Engineer: This site on a Mycoplasma ribonucleoprotein is mostly loops, where aromatic rings lie among charged side chains and exposed backbone. A binder has to cover the rings while satisfying their polar neighbours.

The target is: MELWYASRTGKVERIVSKLGFRDVHKILSGEEKASDEYVLFTYTDGYGEIPLIVDSFLSRNFHLLRGVAGSGNRNFGRNFCRSVELIHERYKVPILMKFDLGGNEESIEELRNILINLSLR

The starting minibinder is: MEIYRSLSKEKQRRIEELFPKFIEEIDRKHGLVGKHQFYRLAREFYRKNGFSEKEIEGAIEYIKDQQ

Analyst: The binder meets target Tyr47 and Phe76 with hydrophobic side chains, and its tail lies against target Thr44 and Asn73. All structures and binding effects here are computed, not measured.

Engineer: The first candidate puts lysine in place of binder Leu32, a loop residue grazing target Arg78, Asn79 and Arg82. What happens?

Analyst: Predicted binding is improved, making this the incumbent, the best design so far and the base for further substitutions. Lys32 has no stable partner, so the benefit may be indirect: binder Asp27 gains a hydrogen bond to target Tyr47, and the binder's Gly31 backbone gains one to target Arg78.

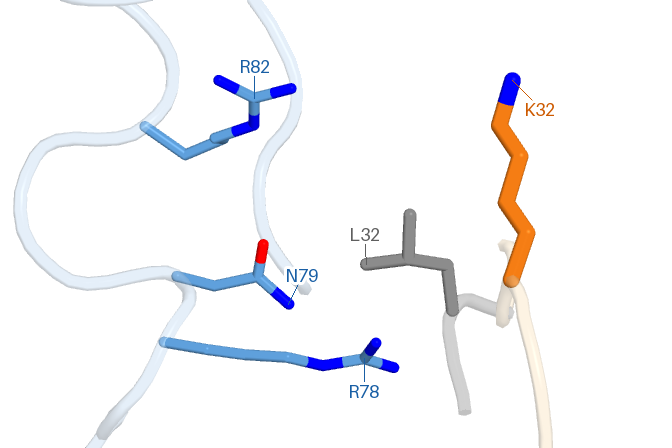
Lysine (orange) in place of Leu32 (gray), with target Arg78, Asn79 and Arg82 (blue). The close-ups each come from a single predicted structure, whose polar contacts are dashed; the text counts only contacts that most of the models share.

Engineer: What about tyrosine in place of Asp27, asparagine in place of Lys35 and tyrosine in place of Gln67? Asp27 and Lys35 form salt bridges with target Arg78 and Asp45, while Gln67 hydrogen-bonds to the target backbone at Thr44 and Gly46.

Analyst: Predicted binding is greatly reduced, and no reliable pose emerges. Losing both salt bridges may contribute, but no single substitution can be blamed.

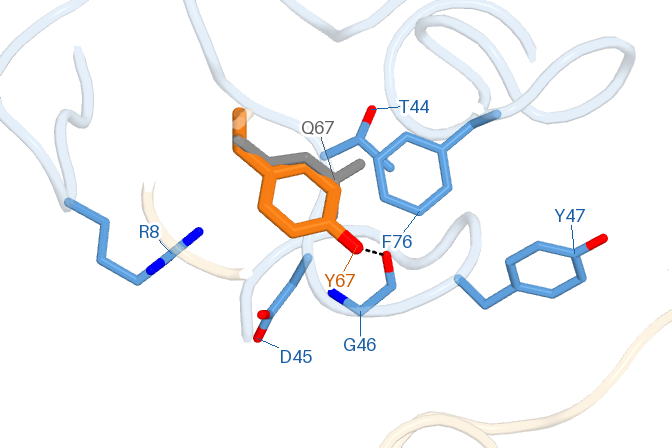
Tyrosine in place of Gln67, with target Thr44, Gly46 and Phe76.

Engineer: Next come leucine in place of Ile23, glutamine in place of Lys32 and lysine in place of Gly34. Ile23, in helix 2, rests against target Tyr47 and Phe76, Lys32 is unpartnered, and Gly34 skims target Glu49.

Analyst: This is a better predicted binder, and all three substitutions carry forward. Leu23 also reaches target Asn75, while Gln32 hydrogen-bonds to target Asn79 and the Tyr47 backbone. An amide, both donor and acceptor, plausibly suits that polar edge, though its share is not isolated.

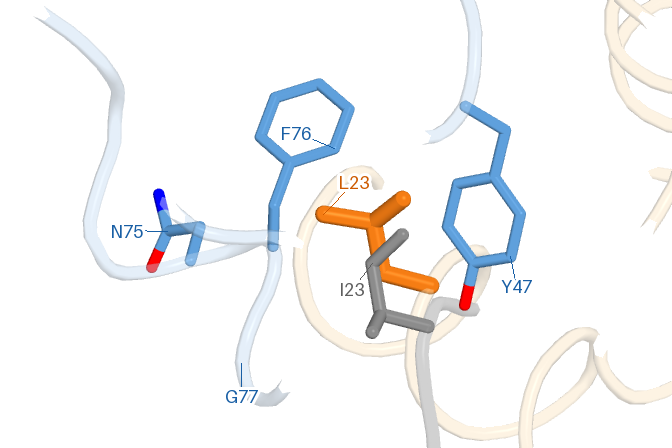
Leucine in place of Ile23, with target Tyr47, Asn75 and Phe76.

Engineer: And valine in place of Ile26, which leans on target Tyr47 from helix 2?

Analyst: Predicted binding is essentially unchanged, so the incumbent stays. Valine still meets Tyr47, suggesting that isoleucine's extra carbon is dispensable.

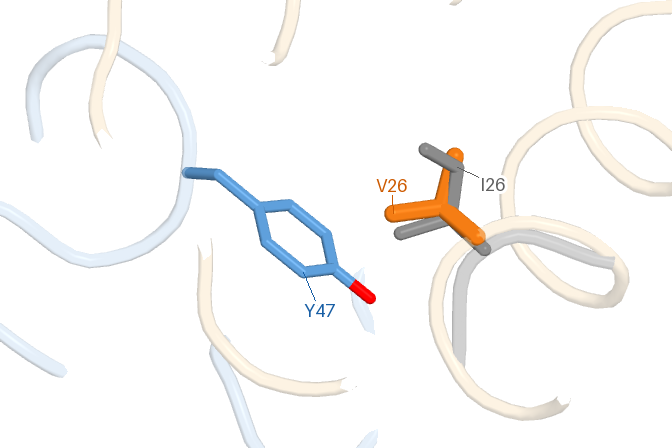
Valine in place of Ile26, beside target Tyr47.

Engineer: Suppose valine in place of Ile26 comes with leucine in place of Phe19 and asparagine in place of Gln67. Phe19 and Gln67 both touch target Phe76.

Analyst: This candidate is predicted to bind more tightly and becomes the incumbent. Asn67 keeps the hydrogen bonds to target Thr44 and Gly46 and adds a backbone-to-backbone bond with Thr44, perhaps because a shorter side chain draws the tail closer. Leu19 only brushes target Asn73, while binder Pro20 gains contact with target Asn75 and binder Tyr39 with target Arg8. The credit belongs to the combination.

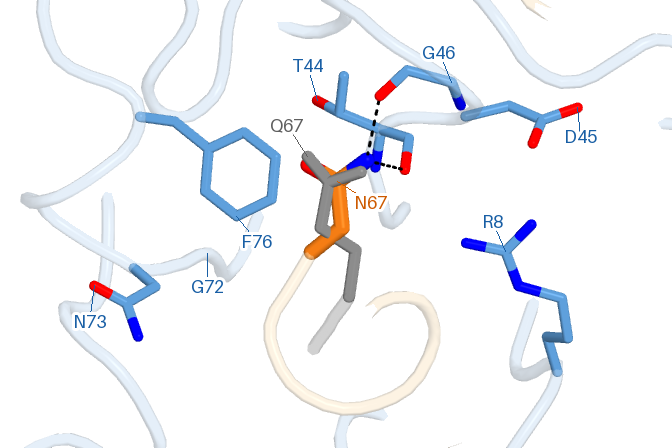
Asparagine in place of Gln67, with target Thr44, Gly46 and Phe76.

Engineer: Now take glutamate in place of Arg5, methionine in place of Leu23 and alanine in place of Tyr39. Arg5 sits near the like-charged target Arg14, Leu23 touches target Asn75 and Phe76, and Tyr39 hydrogen-bonds to target Arg8, Asp45 and Gly46.

Analyst: The set is computed to be strongly unfavorable, without a trustworthy pose. Alanine cannot make the tyrosine's hydrogen bonds, which may outweigh any relief of charge repulsion, though methionine could also be responsible.

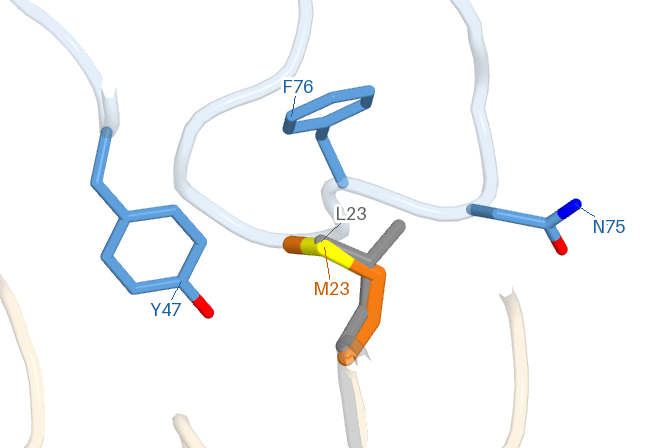
Methionine in place of Leu23, overlaid on the incumbent's pose, with target Tyr47, Asn75 and Phe76.

Engineer: How about isoleucine in place of Leu23, tryptophan in place of Lys64 and aspartate in place of Gln66? In helix 4, Lys64 contacts target Arg8, and Gln66 bonds to target Asn73 through both backbone and side chain.

Analyst: It is a much poorer predicted binder. Ile23 trades target Asn75 for Tyr47, Trp64 adds contact with target Thr9, and Asp66 forms a salt bridge with target Lys11 but loses the side-chain bond to Asn73. The new contacts apparently cannot repay the lost ones.

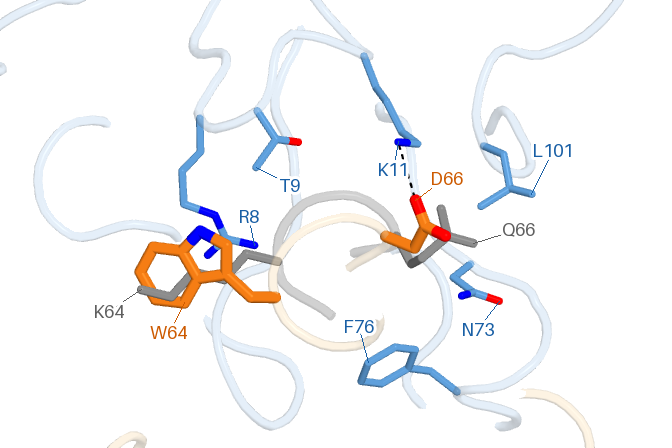
Aspartate in place of Gln66 and tryptophan in place of Lys64, with target Arg8, Thr9, Lys11 and Asn73.

Engineer: Consider phenylalanine in place of Leu23, glycine in place of Lys34 and isoleucine in place of Phe38. Lys34 grazes target Glu49, and Phe38, in helix 3, covers target Gly46 and Tyr47.

Analyst: These are expected to reduce affinity sharply. With no dependable pose, contacts cannot say why.

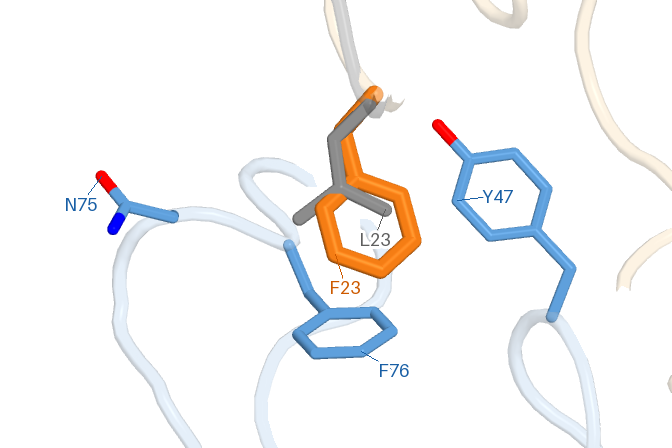
Phenylalanine in place of Leu23, overlaid on the incumbent's pose, with target Tyr47, Asn75 and Phe76.

Engineer: What does phenylalanine in place of Leu23 do alone, where leucine meets target Asn75 and Phe76?

Analyst: Predicted binding is again greatly reduced. The ring touches both and target Tyr47, but binder Pro20 leaves target Asn75 and binder Gln32 loses a hydrogen bond to target Arg78. The extra bulk probably displaces its neighbours.

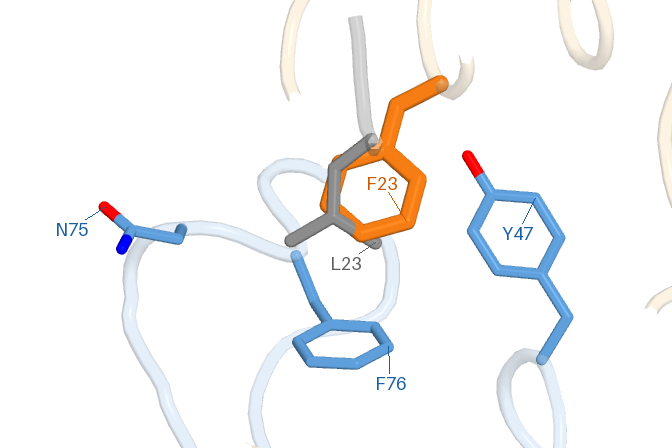
Phenylalanine in place of Leu23, with target Tyr47, Asn75 and Phe76.

Engineer: And tyrosine in place of Asp65? That helix 4 aspartate hydrogen-bonds to target Thr9 and pairs with target Arg14.

Analyst: The candidate is predicted to bind far more weakly. Tyr65 lies against Thr9 and its backbone bonds to target Lys11, but the salt bridge and the Thr9 hydrogen bond vanish. This basic patch seems to prefer a carboxylate.

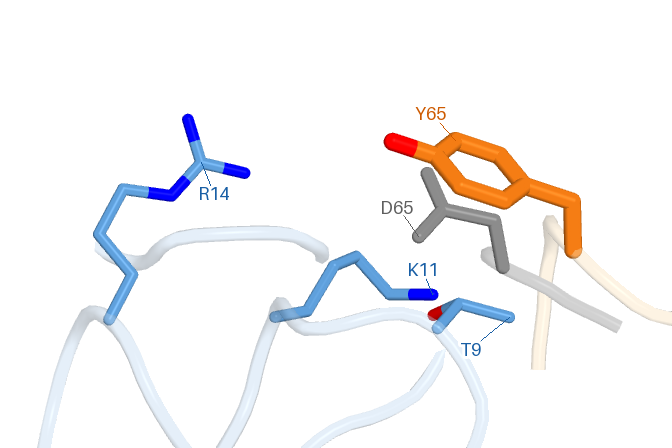
Tyrosine in place of Asp65, with target Thr9, Lys11 and Arg14.

Engineer: What of aspartate in place of Asn67, whose amide bonds to the target backbone at Thr44 and Gly46?

Analyst: That is computed to be highly unfavorable. Asp67 keeps the packing and the backbone-to-backbone bond but loses both side-chain hydrogen bonds. Its shape is nearly identical, so the likely cause is the missing donor or the added charge.

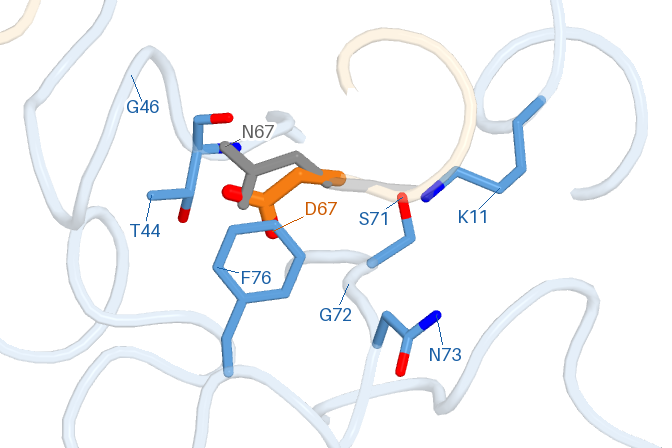
Aspartate in place of Asn67, with target Thr44, Gly46 and Phe76.

Engineer: How does glycine in place of Lys34 fare alone, given that loop lysine's glancing contact with target Glu49?

Analyst: Predicted binding is about the same, and the incumbent keeps lysine. Glycine also just skims Glu49, so this side chain appears to matter little.

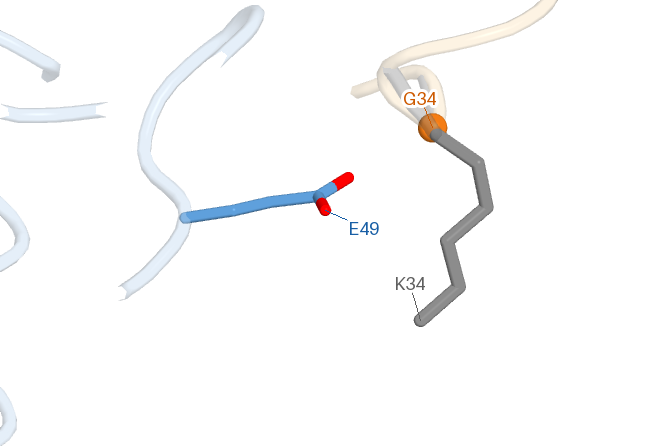
Glycine in place of Lys34, beside target Glu49.

Engineer: Then combine glycine in place of Lys34 with phenylalanine in place of Gln32 and glutamine in place of Asn67. Gln32 hydrogen-bonds to target Tyr47, Arg78 and Asn79, and Asn67 pairs backbones with target Thr44.

Analyst: Expected affinity drops steeply. Phe32 makes only faint contacts, and Gln67 loses the backbone pairing while retaining the side-chain bonds. The lost amide at position 32 is a plausible cause.

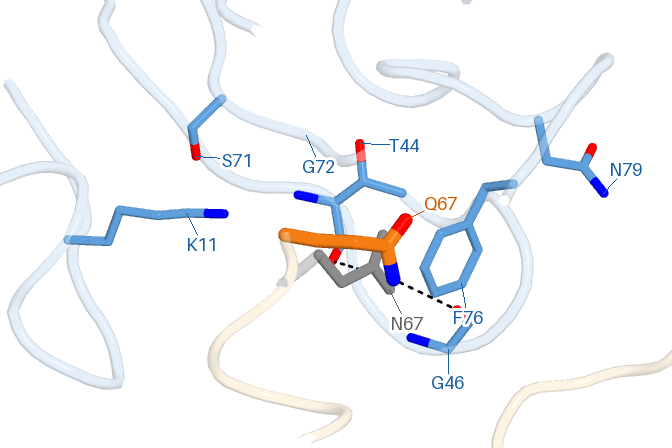
Glutamine in place of Asn67, with target Thr44, Gly46, Ser71 and Phe76.

Engineer: What if glutamine in place of Asn67 comes instead with isoleucine in place of Val26 and glutamate in place of Asp27? Val26 touches target Tyr47, and Asp27 pairs with target Arg78.

Analyst: This leaves predicted binding roughly unchanged, and the incumbent stands. Ile26 and Glu27 preserve those contacts, Glu27 adds a hydrogen bond to Tyr47, and Gln67 reaches target Ser71 and Gly72. Glutamine looks tolerable here, which casts more suspicion on Phe32 in the previous candidate.

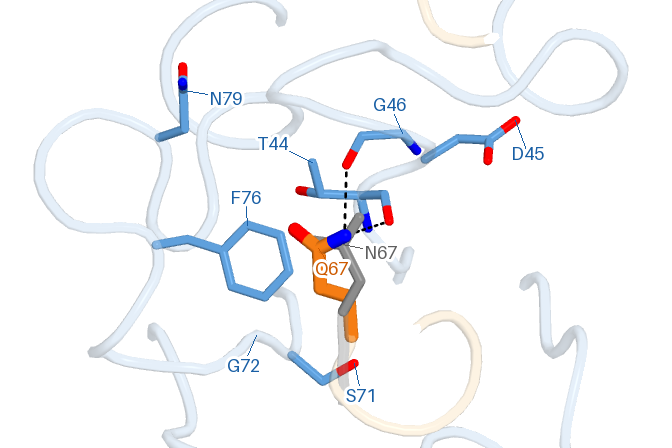
Glutamine in place of Asn67, with target Thr44, Gly46, Ser71 and Gly72.

Engineer: And proline in place of Val33, a loop residue lying against target Tyr47?

Analyst: Predicted binding is effectively unchanged, so valine remains. Proline touches the same tyrosine, suggesting that either small nonpolar residue serves.

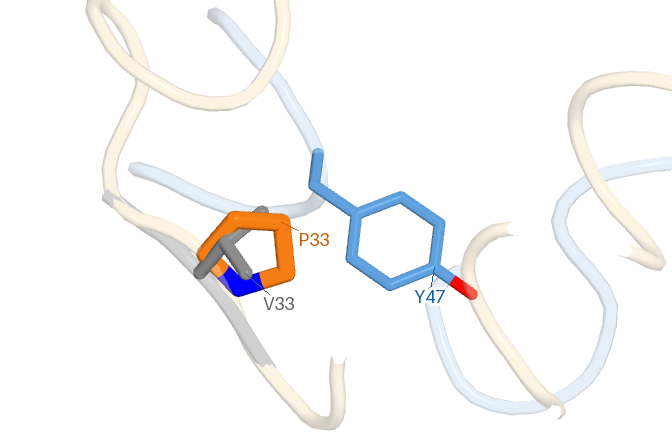
Proline in place of Val33, beside target Tyr47.

Engineer: Another candidate has leucine in place of Asp27, asparagine in place of Ile63 and histidine in place of Asp65. The aspartates pair with target Arg78 and Arg14, while Ile63 brushes target Phe76.

Analyst: It is a far poorer predicted binder, with no convincing pose. Removing two carboxylates that face arginines is a likely reason, although the effects cannot be separated.

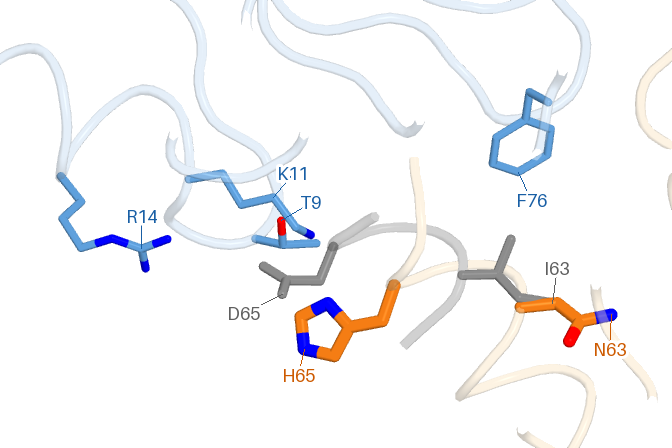
Histidine in place of Asp65 and asparagine in place of Ile63, with target Thr9, Lys11, Arg14 and Phe76.

Engineer: What about phenylalanine in place of Gln32, histidine in place of Lys35 and aspartate in place of Phe38? Gln32 bonds to target Tyr47, Arg78 and Asn79, Lys35 pairs with target Asp45, and Phe38 covers target Gly46 and Tyr47.

Analyst: Predicted binding is greatly reduced, and the binder shifts position. Phe32 settles against target Gly48, Glu49 and Arg82, His35 scarcely reaches Glu49, and Asp38 finds no lasting partner. Losing hydrogen bonds, a salt bridge and aromatic cover together probably loosens the hold on this target loop.

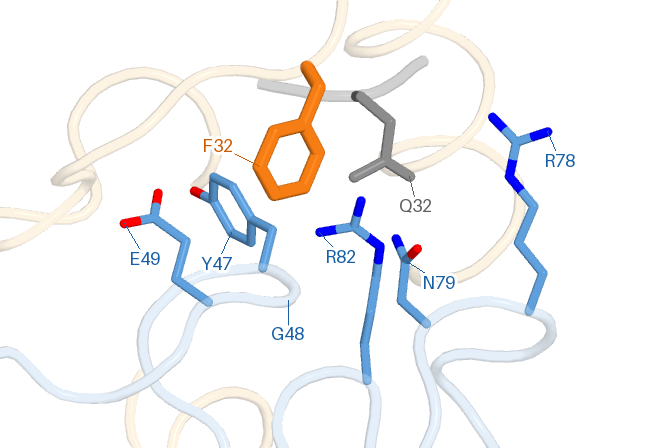
Phenylalanine in place of Gln32, with target Tyr47, Gly48, Glu49 and Arg82.

Engineer: Which design comes out best, and what does this target want?

Analyst: The incumbent, with Leu19, Leu23, Val26, Gln32, Lys34 and Asn67, is predicted to bind far more tightly than the start. Its sequence is: MEIYRSLSKEKQRRIEELLPKFLEEVDRKHGQVKKHQFYRLAREFYRKNGFSEKEIEGAIEYIKDQN

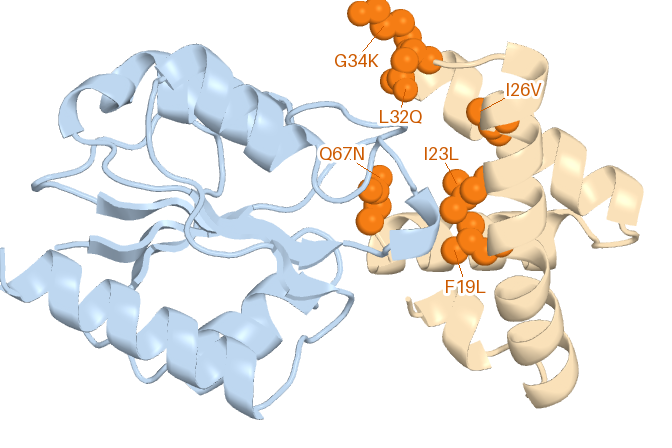
The final complex, with the target pale blue, the binder pale orange and side chains that differ from the start as orange spheres.

Analyst: Around target Tyr47 and Phe76, the predictions favor a binder with leucine at 23, modest nonpolar residues at 26 and 33, and probably a ring at 38. They favor neutral amides at 67, facing the target's Thr44 and Gly46 backbone, at 32, facing target Asn79, and at 66, facing target Asn73. Binder carboxylates at 27 and 65 match target Arg78 and Arg14, while binder Lys35 and Tyr39 engage target Asp45.

Many of these preferences rest on combined substitutions. The clearest predicted penalties come from single ones: phenylalanine at 23, tyrosine at 65 and aspartate at 67. Here, extra bulk or charge is best avoided wherever it costs an existing hydrogen bond or salt bridge.